Q: What surface of the target does this binder cover?

A: The target is a MoaF-like domain-containing protein from Amycolatopsis. The binder, a helical minibinder of 94 residues, lies across a face of strands rich in aromatic and methionine side chains, bordered by more polar loops.

Q: Here is the target: MNDFPLTGQIWRIDYGEIAFEHDYRVPGKLSFVLPTDGSTMTVDLAVTKLRDNLYLLRFEDGGYASMVAIEDLAANTVNTTMFVHHDSSMMNFTGKISRVDA

And the starting binder: MKDEEYLLERSLEGLKDYLGEELYNVFEDFKEFFSEVLREYMKSGKKKNLNEIFRRYFPEFKKRVGNLSEEEKKELGMLFFPAQFVLISIIRQN

How is each change judged?

A: Against the incumbent, the best design so far. Both structures and outcomes come from computational prediction, with no laboratory measurement behind them.

Q: What does Gly14Glu, in the binder's first helix, do?

A: Predicted binding is about the same, so the starting design stays. Glycine only brushes target His86. Glutamate hydrogen-bonds to it but also approaches the negatively charged target Asp87, which may cancel the benefit.

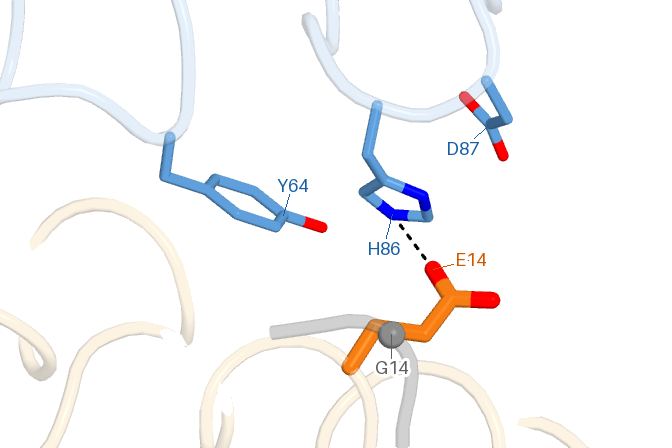
Gly14Glu near target His86 and Asp87, with the old residue gray, the new one orange and target residues blue. In every panel, a dashed line is a polar contact in that particular model; the text goes by what most predictions agree on, which may be fewer bonds.

Q: And Leu15Phe, next door?

A: It is predicted to boost binding, and becomes the incumbent. Leucine touches target His86, while the larger ring also reaches target Tyr64 and Val84. That broader contact seems to outweigh the hydrogen bonds that binder Tyr18 loses.

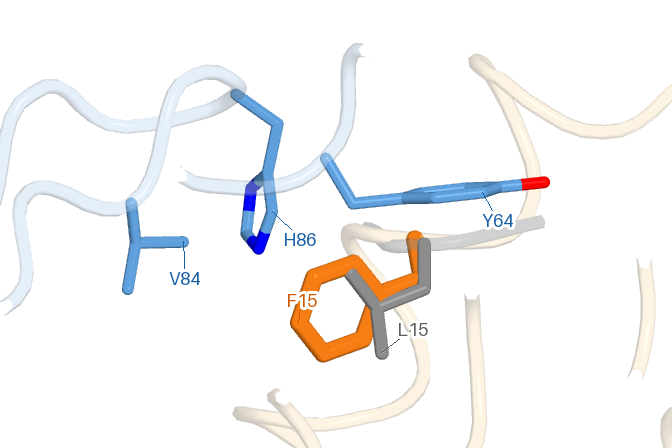
Leu15Phe beside target Tyr64, Val84 and His86.

Q: What about Asn51Glu + Gly77Lys + Pro82Val, in the third and fourth helices?

A: Together they boost predicted binding and are carried forward. Position 51 trades target Ile18 and a hydrogen bond to the Ala19 backbone for contact with Pro35. Where glycine offered little, Lys77 lies along target Leu34, Ser39 and Met41 and hydrogen-bonds to the Thr40 backbone. Val82 keeps target Met82 and exchanges Asp61 for Tyr64 and Ala65. No single change can take the credit.

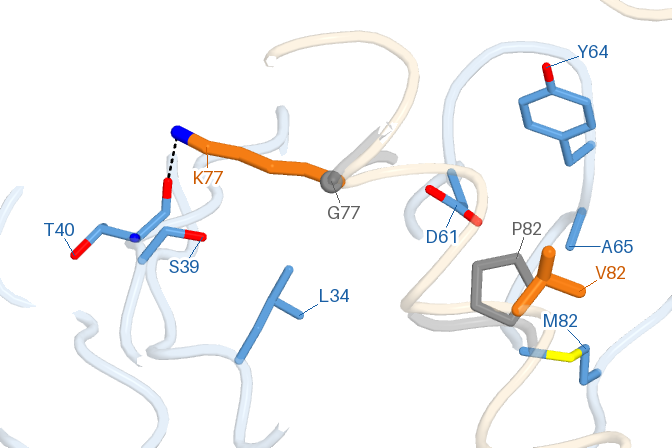
Pro82Val and Gly77Lys with target Leu34, Thr40, Tyr64 and Met82.

Q: How does Glu75Gln + Phe81His + Val82Tyr fare, all in the fourth helix?

A: This step is predicted to diminish binding sharply, and is dropped. Binder Phe81 sits among target Phe20, Phe32, Leu34, Met41, Phe59, Asp61, Met67 and Met82, a mostly oily pocket. The smaller, more polar histidine retains only Phe20, Phe32 and Met41. Gln75 loses a hydrogen bond to target Tyr64, though Tyr82 gains one to the target's Asp61 backbone. Poorer filling of the pocket is a plausible cause, but is not isolated.

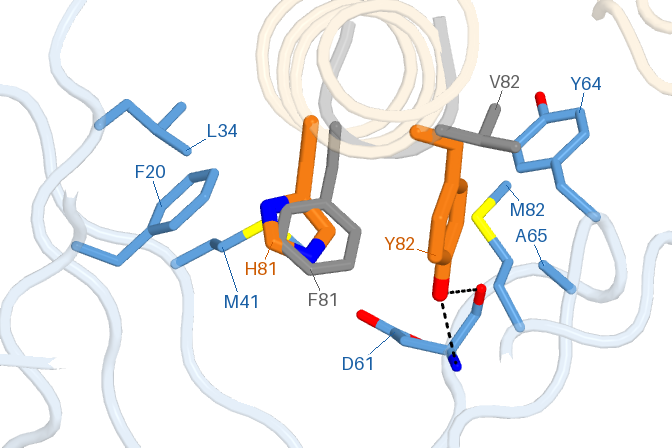
Phe81His and Val82Tyr among target Phe20, Met41, Asp61 and Tyr64.

Q: And Leu19Ile + Phe54Leu + Phe81Glu?

A: Predicted binding is greatly diminished, and the incumbent stands. The variant cannot be placed reliably, so its contacts are unknown. Beforehand, the binder's loop residue Leu19 grazes target Tyr64, and its Phe54 meets target Ile18, Pro35 and Thr36. Burying a charge in Phe81's pocket would probably be costly, though the other changes may contribute.

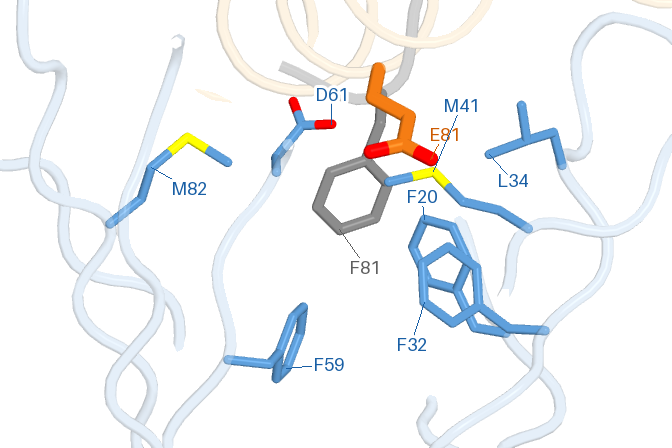
Phe81Glu, laid onto the earlier design's pose, amid target Phe20, Phe32 and Phe59.

Q: What comes of Phe54Tyr + Phe58Trp + Leu79Gln?

A: They are predicted to diminish binding severely and are not kept. In the incumbent, third-helix Phe54 and Phe58 rest against the target loop from Pro35 to Asp37, and Leu79 against target Tyr64. Bulkier rings might crowd that loop, and glutamine is less suited to oily contact, but there is no dependable modelled complex to check this against.

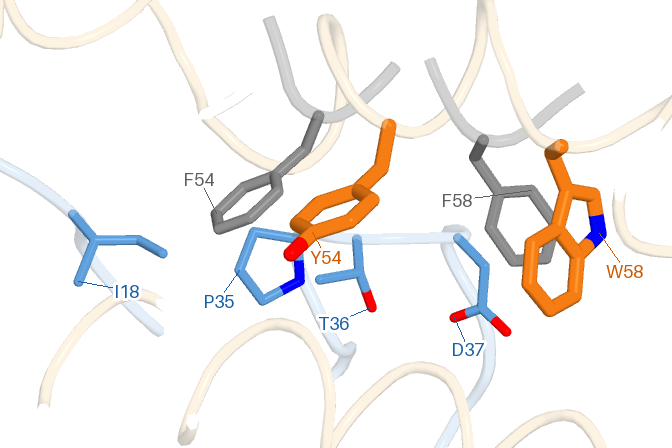
Phe54Tyr and Phe58Trp, laid onto the earlier design's pose, near target Pro35, Thr36 and Asp37.

Q: What about Met78Pro + Phe85Met + Arg92Lys, along the fourth helix?

A: This set is predicted to boost binding, giving a new incumbent. Pro78 keeps methionine's contacts with target Asp61, Gly62 and Tyr64. Met85 holds target Phe20, Met82 and Phe93 but lets go of Tyr15. Lys92 preserves the salt bridge to target Glu17, here without arginine's hydrogen bond to the Tyr15 backbone. These contacts do not readily explain the gain.

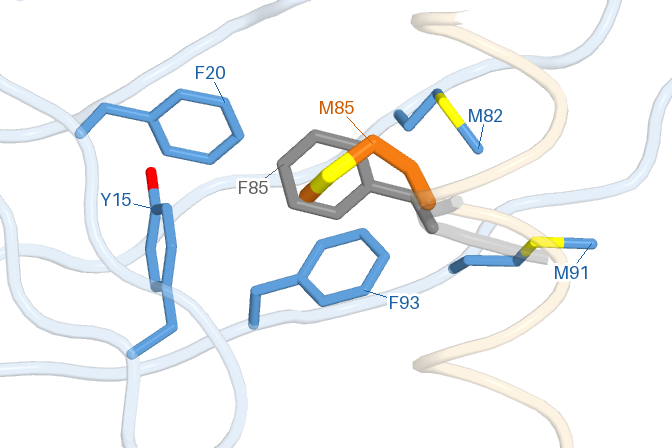
Phe85Met with target Tyr15, Phe20, Met82 and Phe93.

Q: And Leu50Lys + Glu51Gly + Lys77Asn?

A: The prediction is for much diminished binding, so none is retained. Position 50 remains marginal to the interface, while Gly51 loses target Pro35. Asn77 keeps target Leu34 and hydrogen-bonds to Ser39, but gives up Thr40 and Met41. Shorter reach may matter, and glycine may also loosen the third helix.

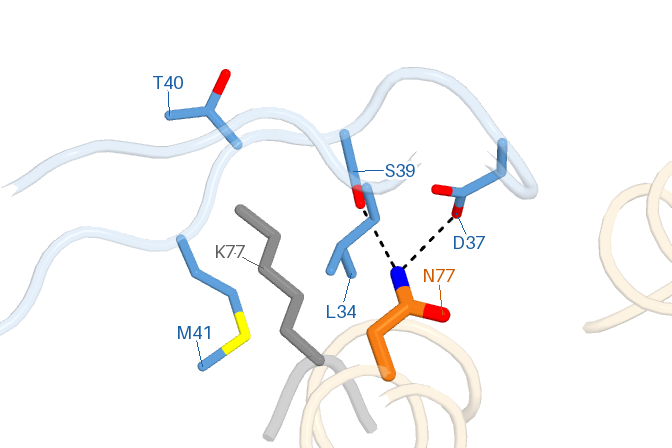
Lys77Asn beside target Leu34, Ser39, Thr40 and Met41.

Q: What does Gln84Leu do alone?

A: It boosts predicted binding and joins the incumbent. Both side chains reach from the fourth helix to target Phe20 and Pro35. Those partners are nonpolar, so leucine probably suits them better than an amide that must shed water to fit.

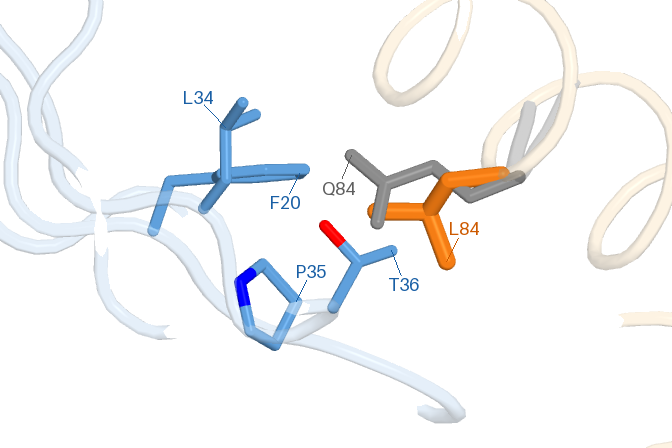
Gln84Leu next to target Phe20 and Pro35.

Q: And Leu50Met, in the third helix?

A: It is predicted to diminish binding greatly, so leucine stays. Either residue touches target Glu17, which leaves the size of the drop unexplained locally. Binder Glu51 and Phe54 both lose target Pro35, suggesting that the helix shifts.

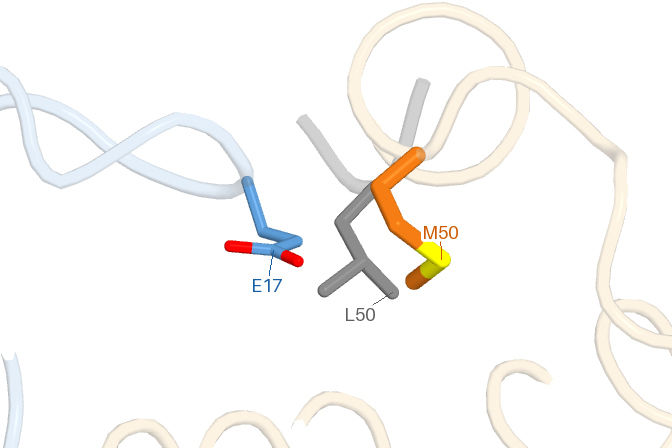
Leu50Met near target Glu17, with the old binder laid onto the new pose.

Q: How about Ser89Tyr, late in the fourth helix?

A: Predicted binding holds level, and serine remains. The ring meets the same target residues, Met91 and Phe93, so its extra bulk finds no new partner.

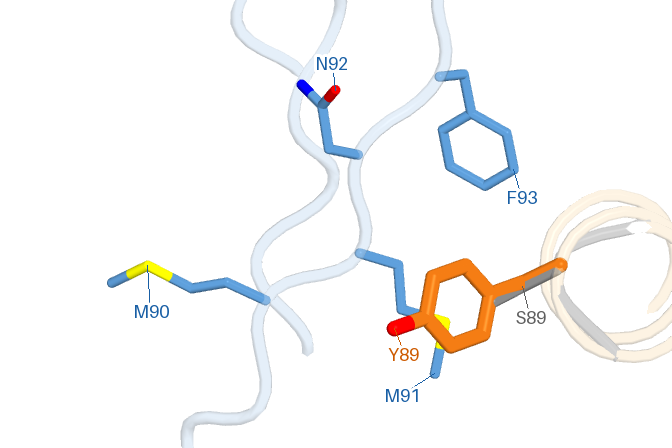
Ser89Tyr beside target Met91 and Phe93.

Q: What happens with Leu19Phe + Phe34Gln + Phe80His?

A: Binding is predicted to diminish steeply, and the step is discarded. In the incumbent, Leu19 touches target Tyr64, second-helix Phe34 touches target Thr36, and fourth-helix Phe80 covers target Thr36 and Asp37. The variant has no trustworthy placement. Replacing those phenylalanines with polar residues could disturb either the interface or the binder's own fold.

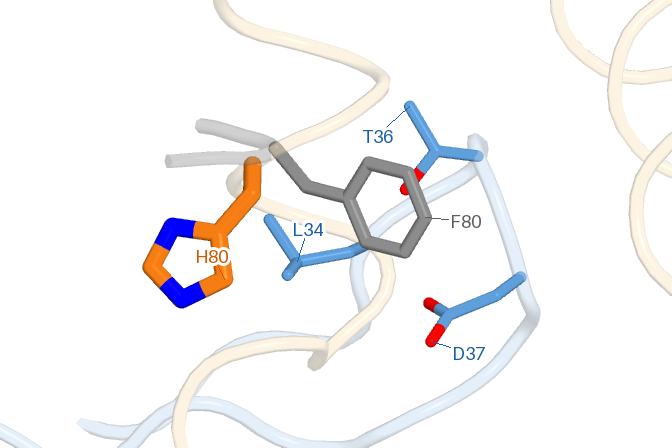
Phe80His, laid onto the earlier design's pose, near target Leu34, Thr36 and Asp37.

Q: And Phe81Tyr?

A: It makes little difference to predicted binding, so phenylalanine is kept. Tyrosine meets the same target residues, including Phe20, Phe32 and Phe59. The pocket apparently tolerates a hydroxyl when the six-membered ring is preserved.

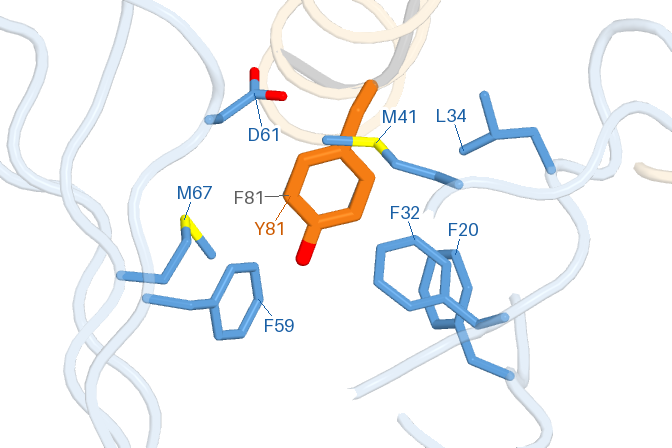
Phe81Tyr among target Phe20, Phe32, Phe59 and Met67.

Q: What of Tyr18Trp, in the loop after the first helix?

A: Modelled binding is essentially unchanged, and the incumbent stays. Tyrosine touches target His86, and tryptophan adds Gly63, Tyr64 and His85. Meanwhile binder Gly14 loses its backbone hydrogen bond to target His86, perhaps offsetting the wider contact.

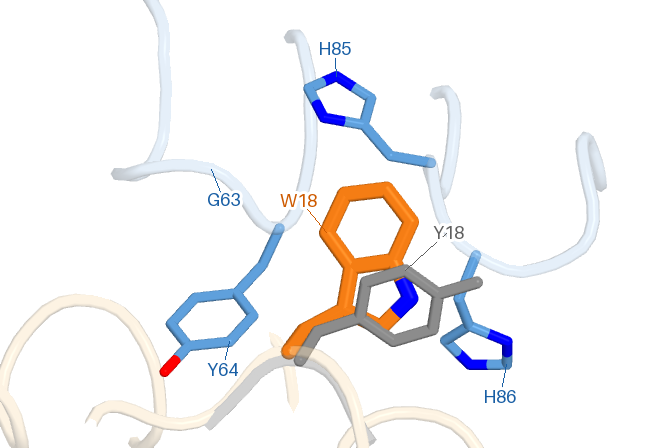
Tyr18Trp with target Gly63, Tyr64, His85 and His86.

Q: And Ile91Arg, near the binder's C-terminus?

A: That is predicted to diminish binding, so isoleucine remains. Both touch target Glu17, and arginine adds a salt bridge. Binder Lys92 already pairs with that glutamate, so another positive charge beside it may bring more cost than benefit.

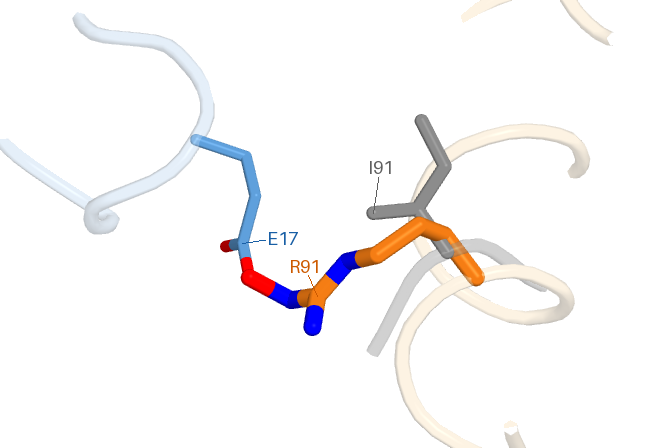
Ile91Arg beside target Glu17.

Q: What does Ser89Asn do?

A: It leaves predicted binding about where it was and is not adopted. Like serine and tyrosine, asparagine touches target Met91 and Phe93, suggesting a permissive position.

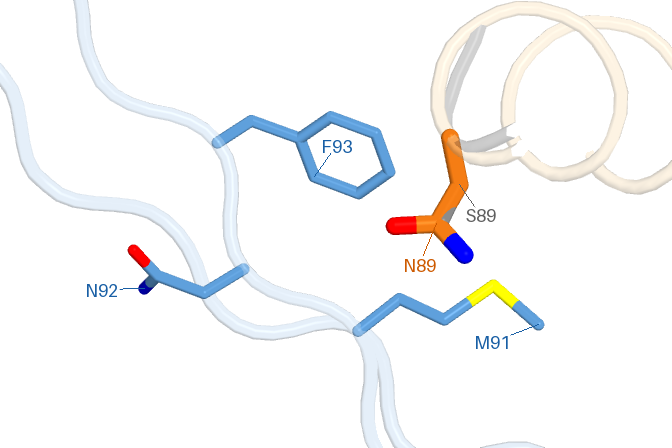
Ser89Asn near target Met91, Asn92 and Phe93.

Q: Which design comes out best overall?

A: The one carrying Leu15Phe + Asn51Glu + Gly77Lys + Met78Pro + Pro82Val + Gln84Leu + Phe85Met + Arg92Lys. It is predicted to bind far better than the start, with a confidently modelled interface.

Its sequence is: MKDEEYLLERSLEGFKDYLGEELYNVFEDFKEFFSEVLREYMKSGKKKNLEEIFRRYFPEFKKRVGNLSEEEKKELKPLFFVALMVLISIIKQN

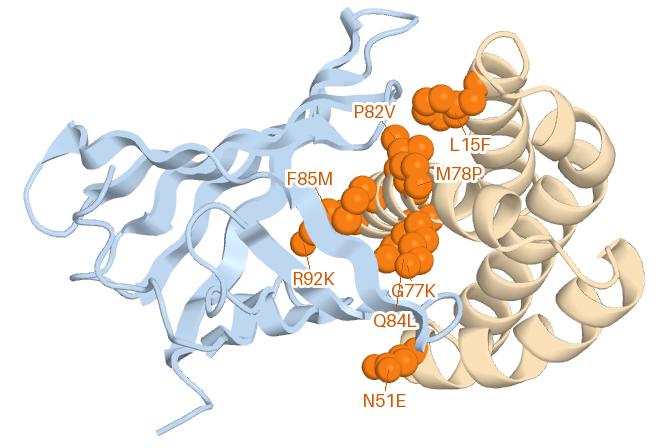
The whole final complex, with the target pale blue, the binder pale orange and side chains that differ from the start as orange spheres.

Q: So what does this target want from a binder?

A: The predictions favor a fourth helix that lays nonpolar side chains across the target's strands: phenylalanine or tyrosine at binder position 81, leucine at 84, and methionine as a workable neighbor at 85. At the edges, they favor phenylalanine at 15, reaching target Tyr64 and Val84. The best design also has Lys77 bonding to the target's Thr40 backbone and Lys92 pairing with target Glu17, though these, like Glu51, Pro78, Val82 and Met85, are supported only in combination.

The predictions argue against methionine at binder position 50 and arginine at 91. Less certainly, because the changes come in groups, they disfavor histidine or glutamate at 81 and replacing the phenylalanines at 34, 54, 58 and 80, which line the target's Pro35 to Asp37 loop. Extra bulk at 18 or 89 brings no predicted gain, and a new hydrogen bond or salt bridge need not help when it places like charges close together.